Questions about a nanobody's fit on a DNA-repair methyltransferase

The target is methylated-DNA--protein-cysteine methyltransferase from the Terrabacteria group, a protein that repairs alkylated DNA by moving the alkyl group onto one of its own cysteines. The binder is a nanobody. Every structure and every binding effect described here is computed from models; none has been tested in the laboratory.

Target sequence: MSIAYYDSPVGLLLIEERYGKIVRITNEDYRVHNDESNEVLDEAIKQLDEYFNGKRFEFDLPIEVNGTPYMLKVWNELLKIPYGETISYQELARRVGNEKGARSAGGACGKNNIIIVIPCHRVIGKNGKLTGYTGGLNIKAKLLDLEYKYISE
Starting nanobody sequence: QVQLVESGGGLVQAGGSLRLSCAASGRSISTYNLAWFRQAPGKEREFVAAVNRHRLFLYADSVKGRFTISRDNAKNTVFLQMNSLKPEDTAVYYCAAADPNSFGPRESNYAYWGQGTQVTVSS

The two are predicted to dock like this:
């Protein structure tokens, strides 16, 4: 398995590859691993750079996740949310067949270890305001502002 | 309705490789989430690998690093590359498909199934 870092507008991103698949993209405070390079990591960094520069609205990366059957359903639905659009936690819960489970859907979003590419930042609270995000609300607000800026251009 | 037909099974020695194919017809696979399952004699059918429409991959722990699922939407075909085969991999292998809102490691996630192809790994 291999690790690389990307200095992004929202902070330092760690990118982890295993067996030709991206298995982690997380916001980190510090570099604690040596940077590595391979075709999968280089392509992930290229696409993230394109995304942050408003040149990419969809990712095309091989990703692999580990989670409960419920988490897999949630992450599958997150991948369907288009760039620049948002849905509520209640709507996400409805799409995964658990209409009463907005809090459970939010919990599954919080366990997303491949941020940005699996777009959990595109799910918002009942009051239309930002609530909860892996890596903090500051990152979520920045990602949403970025998508709004470029979809409006 | 999508129809699925597996091929490429056979007899192989332990340590060998096989590539299974699953030809789809009736509908384009581009709209489906896709998987492989297998069933050894006297056992329940078990999950092997899956990929959704957005290149989200799942693998059973027993095949991780050895097997690779892929899809070729232009050829309307799903593949399973199986390397470093073991006698424990002997089974009938089934291709499966699900509508876009259903994805996971369970049989109940998939509505469409092929008839299967036999893989036998000899010691």
């Amino acid at each position: 398995m291999s690790i690389a870092y990307y200095d992004s507008p929202v902070g330092l991103l760690l990118i982890e590859e295993r067996y030709g698949k991206i298995v982690r993209i997380t916001n980190e405070d510090y570099r604690v691993h040596n940077d590595e390079s391979n075709e999968v990591l280089d392509e992930a960094i290229k696409q993230l750079d394109e995304y942050f520069n408003g040149k990419r609205f969809e990712f095309d990366l091989p990703i692999e996740v580990n989670g409960t059957p419920y988490m897999l359903k949630v992450w599958n639905e997150l991948l369907k949310i288009p760039y620049g659009e948002t849905i509520s936690y209640q709507e996400l819960a409805r799409r995964v067949g658990n209409e009463k489970g907005a809090r459970s859907a939010g919990g599954a979003c919080g366990k997303n270890n491949i941020i940005i590419v699996i777009p959990c930042h595109r799910v918002i609270g009942k009051n239309g305001k930002l609530t909860g995000y892996t890596g903090g609300l500051n990152i979520k607000a920045k990602l949403l502002d970025l998508e709004y800026k470029y979809i409006s251009e | 309705q999508v129809q699925l037909v597996e091929s490429g099974g056979g007899l192989v020695q332990a340590g060998g490789s096989l590539r299974l194919s699953c030809a789809a017809s009736g509908r384009s696979i581009s709209t489906y989430n896709l998987a492989w399952f297998r069933q050894a004699p006297g056992k329940e059918r078990e999950f092997v690998a899956a990929v959704n429409r957005h290149r989200l991959f799942l693998y059973a722990d027993s095949v991780k690093g050895r097997f690779t699922i892929s899809r070729d939407n232009a050829k309307n075909t799903v593949f399973l590359q199986m390397n470093s085969l073991k006698p424990e991999d002997t089974a009938v292998y089934y291709c499966a498909a699900a509508d876009p809102n259903s994805f996971g490691p369970r049989e109940s996630n998939y509505a469409y199934w092929g008839q299967g192809t036999q893989v036998t790994v000899s010691s």

How does the starting design sit? In the model, its CDR2 lies along the target's I63–V65 strand and the loop before it. The binder's R55 forms a salt bridge with target D60, and R55 and F57 each make backbone-to-backbone hydrogen bonds with I63. L56 packs on I63, V65 and L79. The binder's CDR3 covers the target's helices, with F103 on N76, P105 on L72 and R106 on P69. In the framework, K64 forms a salt bridge with target E64. This design is the first baseline; each mutant below is compared with the baseline of its moment.

1. Please excuse the basic question, but what does R55V, in CDR2, do to affinity for the target? Result: It is predicted to reduce it greatly, and the baseline stays. R55 holds D60 by a salt bridge and a side-chain hydrogen bond to its backbone, and also packs on L61 and P62. The model finds no trustworthy placement for V55. Valine has no charge to offer D60, which probably matters.

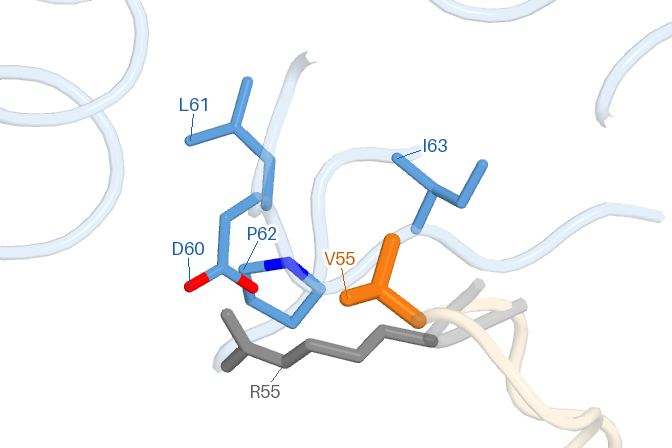
R55V laid onto the earlier design's pose, with the old side chain gray, the new one orange and target residues D60, L61, P62 and I63 blue. In every panel, a dashed line is a polar contact in that particular model; a bond that most other predictions lack is treated as absent in the text.

2. Is the pair H54K and L56D, both in CDR2, expected to be affinity-enhancing or affinity-reducing? Result: Strongly reducing, by prediction, so neither edit is kept. H54 packs on target L79, and L56 on I63, V65 and L79. The mutant has no reliable modeled pose. An acid in place of a greasy leucine probably suits those target residues poorly, but the two edits are not separated.

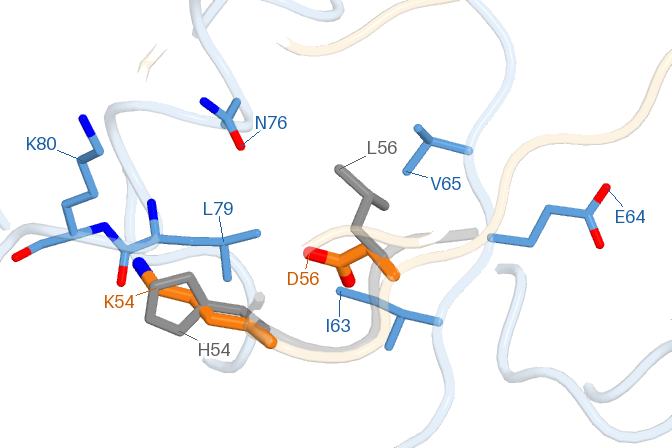
H54K and L56D laid onto the earlier design's pose, with target residues I63, E64, V65, N76, L79 and K80.

3. Does N101E, in CDR3, improve binding to the target? Result: No, the prediction is much worse binding, and the baseline is unchanged. N101 has only slight contact with target N76, E77 and K80, and the mutant's pose cannot be trusted. The new negative charge may be unwelcome near E77, though contacts this light do not explain so large a loss.

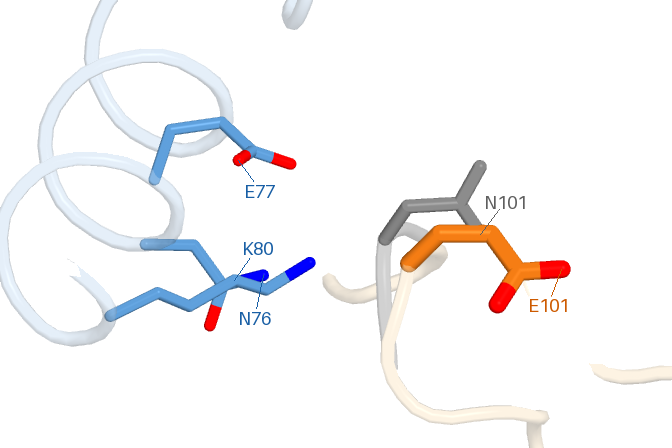
N101E, with target residues N76, E77 and K80.

4. What do R55F in CDR2 and P105E in CDR3, made together, do to affinity? Result: They are predicted to lower it greatly, and both are dropped. R55 has its salt bridge with D60, while P105 packs on L72; no dependable pose remains for either replacement. Phenylalanine is large but uncharged, so it cannot replace the salt bridge. The share of the loss due to P105E is unknown.

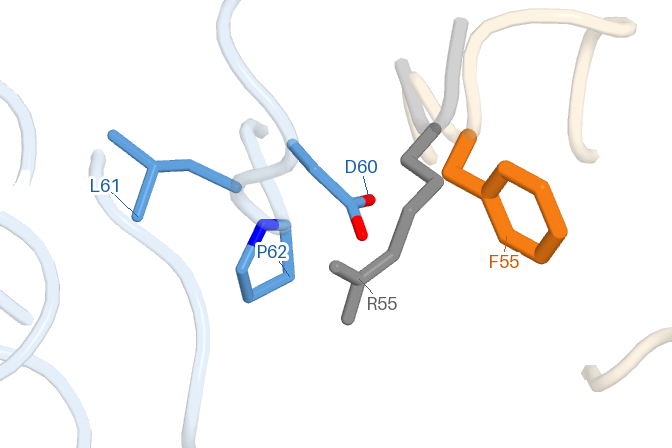
R55F laid onto the earlier design's pose, with target residues D60, L61 and P62.

5. Are R55K in CDR2 and F103M in CDR3, as a pair, expected to enhance or reduce affinity? Result: To reduce it, and by a wide margin; the baseline stands. Lysine keeps the positive charge that R55 offers D60, while methionine replaces the aromatic ring that packs on N76. The model cannot place the mutant with confidence, and nothing here shows which edit does the damage.

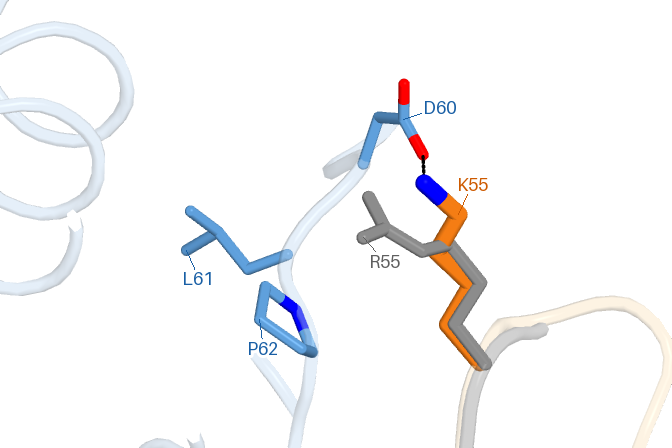
R55K, with target residues D60, L61 and P62.

6. Does F103I, in CDR3, improve binding? Result: No, it is predicted to make binding worse, though less drastically than the mutants so far, and it is not adopted. I103 still packs on target N76. Elsewhere, F57 gains a backbone hydrogen bond with V65 and N101 gains one to K80, while P105 loses its packing on L72. Losing the aromatic ring may be part of the cost.

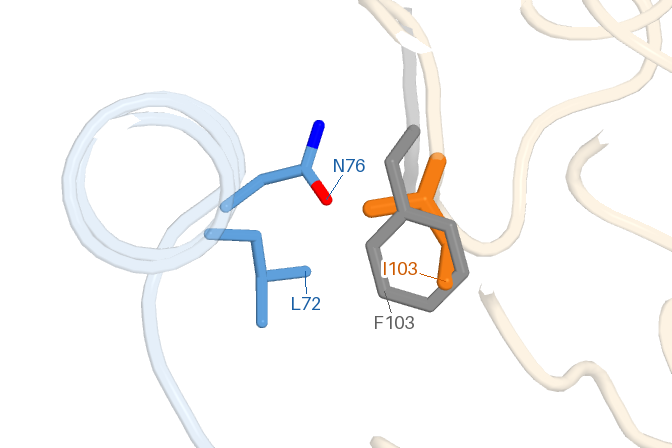
F103I, with target residues L72 and N76.

7. What happens to affinity with N33H in CDR1 and F103S in CDR3? Result: The prediction is a large reduction, and neither edit is carried forward. N33 only grazes target N76, whereas F103 packs on it. The mutant has no convincing pose. Serine is small and offers little packing surface, a plausible weakness, but N33H is not tested alone.

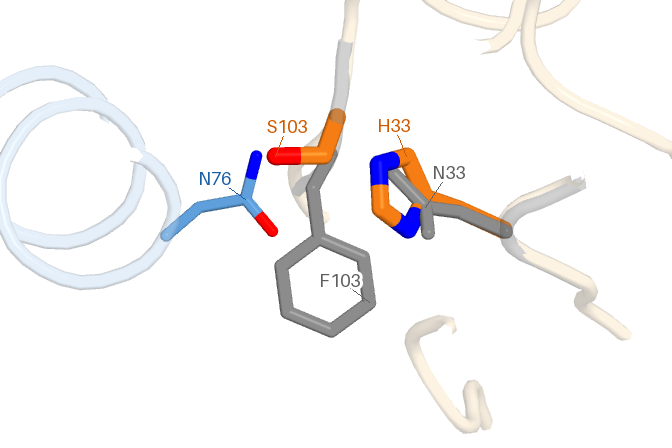
F103S and N33H laid onto the earlier design's pose, with target residue N76.

8. Is R106E, in CDR3, expected to be affinity-enhancing or affinity-reducing? Result: Enhancing, by a large predicted margin, so E106 joins the baseline. The residue packs on target P69 before and after. F57 gains a backbone hydrogen bond with V65 and P100 gains a backbone one to K80, while K64 loses its salt bridge with E64. The reversed charge may suit nearby K73, but no direct contact between them is modeled, so the size of the gain is not fully explained.

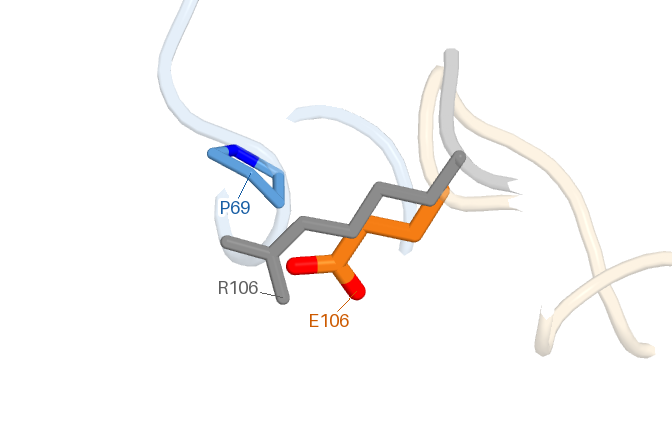
R106E, with target residue P69.

9. Does R55I, tried on the new baseline, improve binding? Result: No, it is predicted to be far worse, and R55 stays. The arginine's salt bridge with D60 and its packing on L61 and P62 are what is at stake, and I55 has no reliable pose. Isoleucine can offer greasy surface but no charge, which likely leaves D60 unanswered.

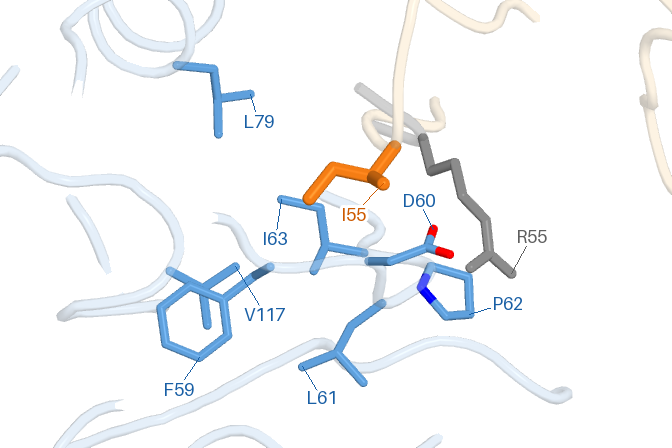
R55I, with target residues F59, D60, L61, P62, I63, L79 and V117.

10. What does H54S, in CDR2, do to affinity? Result: It leaves it about the same, by prediction, and the baseline keeps H54. Both the histidine and the much smaller serine pack on target L79, with no other contact changed. The size of this side chain seems to matter little here.

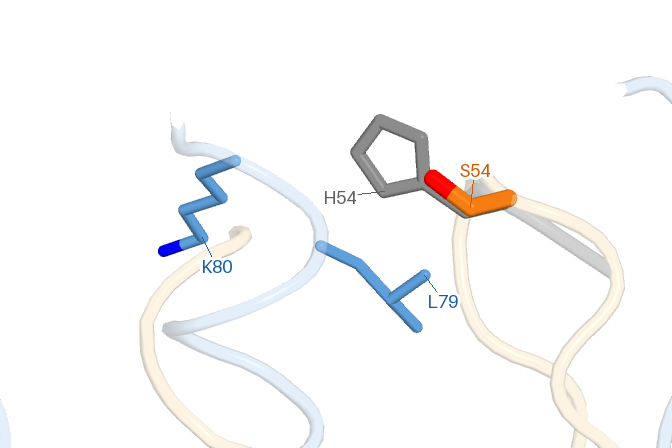
H54S, with target residues L79 and K80.

11. Is F103L, in CDR3, expected to help or hurt affinity? Result: To hurt it, severely, so F103 remains. Phenylalanine packs on target N76; leucine merely brushes L72. F57 also loses its packing on I63, and P100 its backbone hydrogen bond to K80. Leucine is greasy but not aromatic, so greasiness alone is probably not enough at this position.

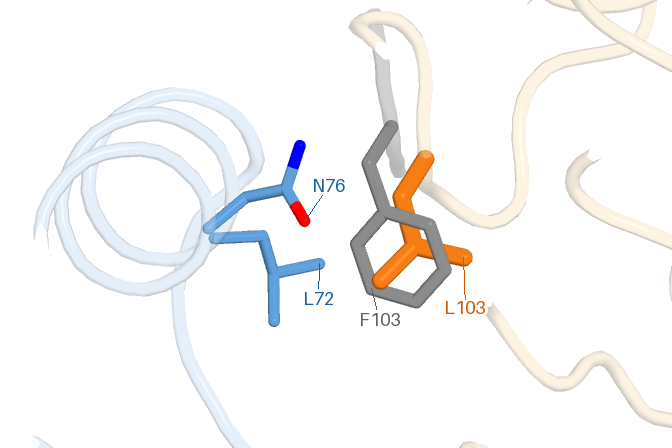
F103L, with target residues L72 and N76.

12. Does F57Y, in CDR2, improve binding? Result: No, it is predicted to be roughly neutral, and F57 is retained. Both residues pack on target K21, P62, I63 and E64 and keep backbone hydrogen bonds with I63 and V65. Tyrosine retains the aromatic ring, and its added hydroxyl makes no new modeled contact.

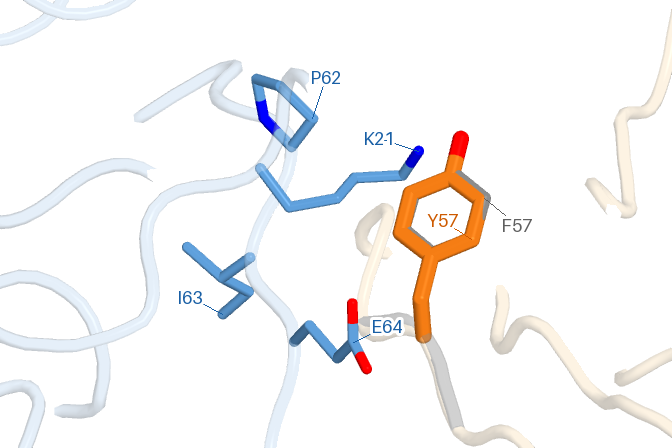
F57Y, with target residues K21, P62, I63 and E64.

13. What does N101L, in CDR3, do to affinity? Result: It is predicted to reduce it greatly, and N101 stays. The asparagine lightly touches target N76, E77 and K80; the leucine mutant has no pose worth trusting. A greasy side chain is probably a poor match for these polar neighbors, though such light contacts leave much of the loss unexplained.

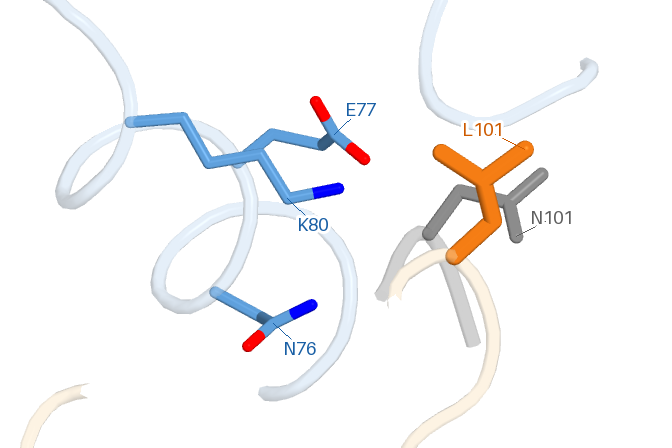
N101L, with target residues N76, E77 and K80.

14. Are R53P in CDR2 and N109D in CDR3, together, expected to enhance or reduce affinity? Result: To enhance it, plainly, and both edits enter the baseline. Residue 53 has no steady contact with the target before or after. N109 only skims K73, while D109 forms a salt bridge with it. Opposite charges make that a likely contributor, but the edits are not tested apart.

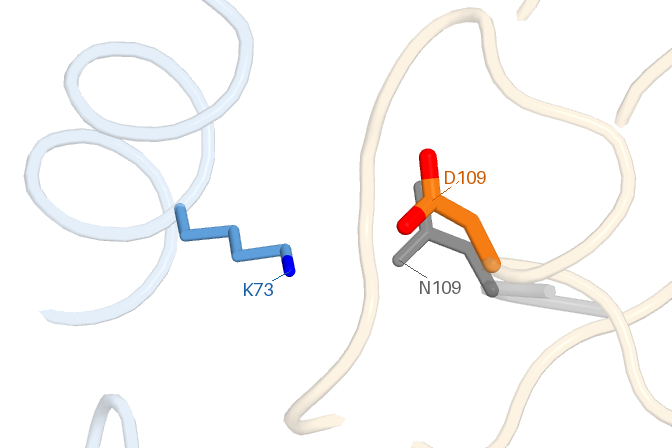
N109D, with target residue K73.

15. Does H54L, in CDR2, improve binding? Result: No, the prediction is no real change, so H54 is kept. Leucine packs on target L79 as histidine does, and L56 gains packing on N76. That extra contact brings no predicted benefit.

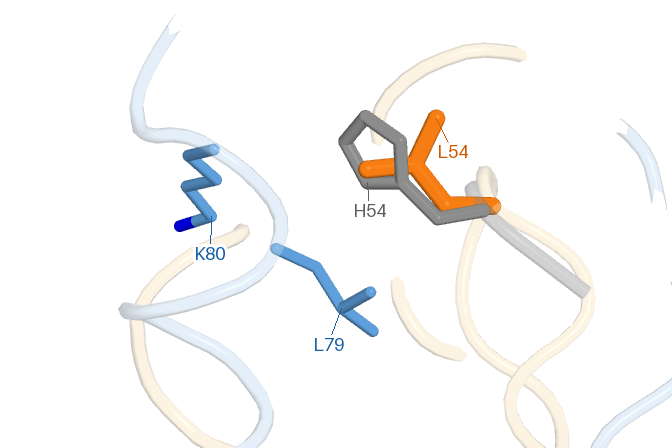
H54L, with target residues L79 and K80.

16. What does L58V, in CDR2, do to affinity? Result: It is predicted to raise it, plainly, and V58 becomes part of the baseline. Both side chains pack on target L72, and with valine in place F103 packs on L72 too. The smaller side chain may leave more room for that second contact.

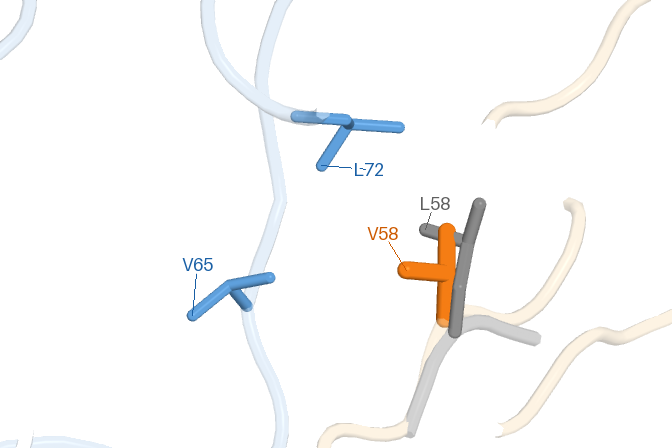
L58V, with target residues V65 and L72.

17. Is P100D, in CDR3, expected to be enhancing or reducing? Result: Neither, by prediction, and P100 is kept. The backbone hydrogen bonds to target N76 and K80 persist, and D100 also packs on K80. The aspartate's charge is opposite to the lysine's, but no salt bridge is modeled, which may be why nothing is gained.

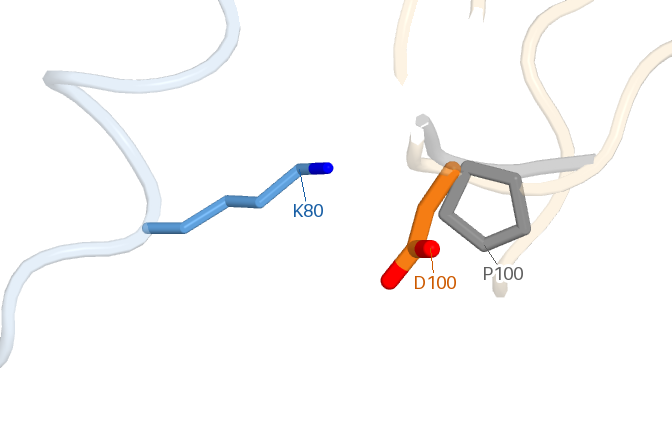
P100D, with target residue K80.

18. Do L56P and Y59T, both in CDR2, improve binding? Result: No, they are predicted to make it far worse, and neither is adopted. L56 packs on target I63, V65 and L79, and Y59 on E64. The mutant has no dependable pose. Threonine is smaller than tyrosine and lacks its ring, and proline is a rigid substitute for leucine, but the losses cannot be assigned separately.

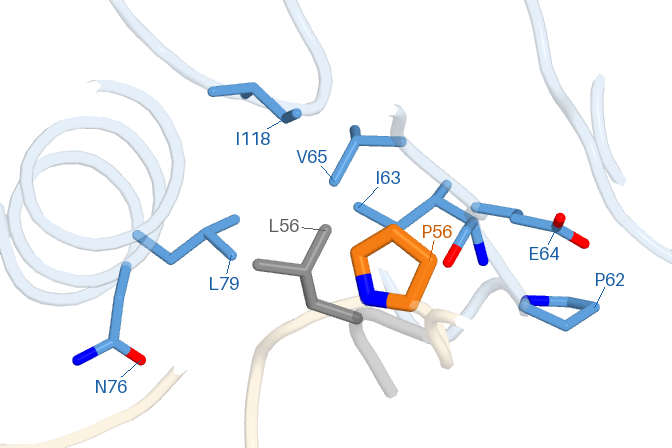
L56P laid onto the earlier design's pose, with target residues P62, I63, E64, V65, N76, L79 and I118.

Which design is best overall? It is the baseline left by L58V, carrying R53P, L58V, R106E and N109D. It is predicted to bind far better than the starting design, with a confidently modeled interface.

Final nanobody sequence: QVQLVESGGGLVQAGGSLRLSCAASGRSISTYNLAWFRQAPGKEREFVAAVNPHRLFVYADSVKGRFTISRDNAKNTVFLQMNSLKPEDTAVYYCAAADPNSFGPEESDYAYWGQGTQVTVSS

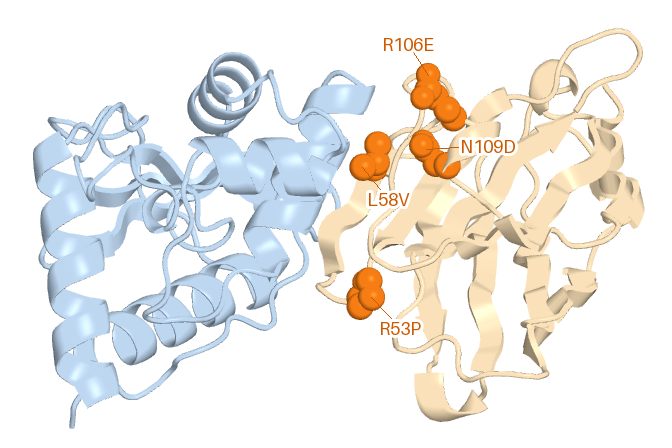
The whole final complex, target pale blue and binder pale orange, with the side chains that differ from the start as orange spheres.

What does this target want from a binder? The predictions favor arginine at 55, facing D60: valine and isoleucine each fail alone, and phenylalanine and lysine fail in company with other edits. They favor an aromatic residue at 103, against N76 and L72, since isoleucine and leucine each lose ground alone. At 57, phenylalanine and tyrosine serve equally well beside the I63–V65 strand.

At 58, valine is preferred to leucine over L72. Acids look useful at 106, near P69, and probably at 109, where aspartate meets K73, although that edit arrived with R53P. Acid is no general remedy, however: it fails at 101 and gains nothing at 100. Asparagine is best left at 101, where both a charged and a greasy replacement fail.

Position 54 is tolerant, accepting serine or leucine over L79. Leucine at 56 and tyrosine at 59 are sensible to keep, but with less certainty, because they were changed only alongside other edits. Above all, the predictions advise against giving up the charge that faces D60 or the aromatic ring at 103.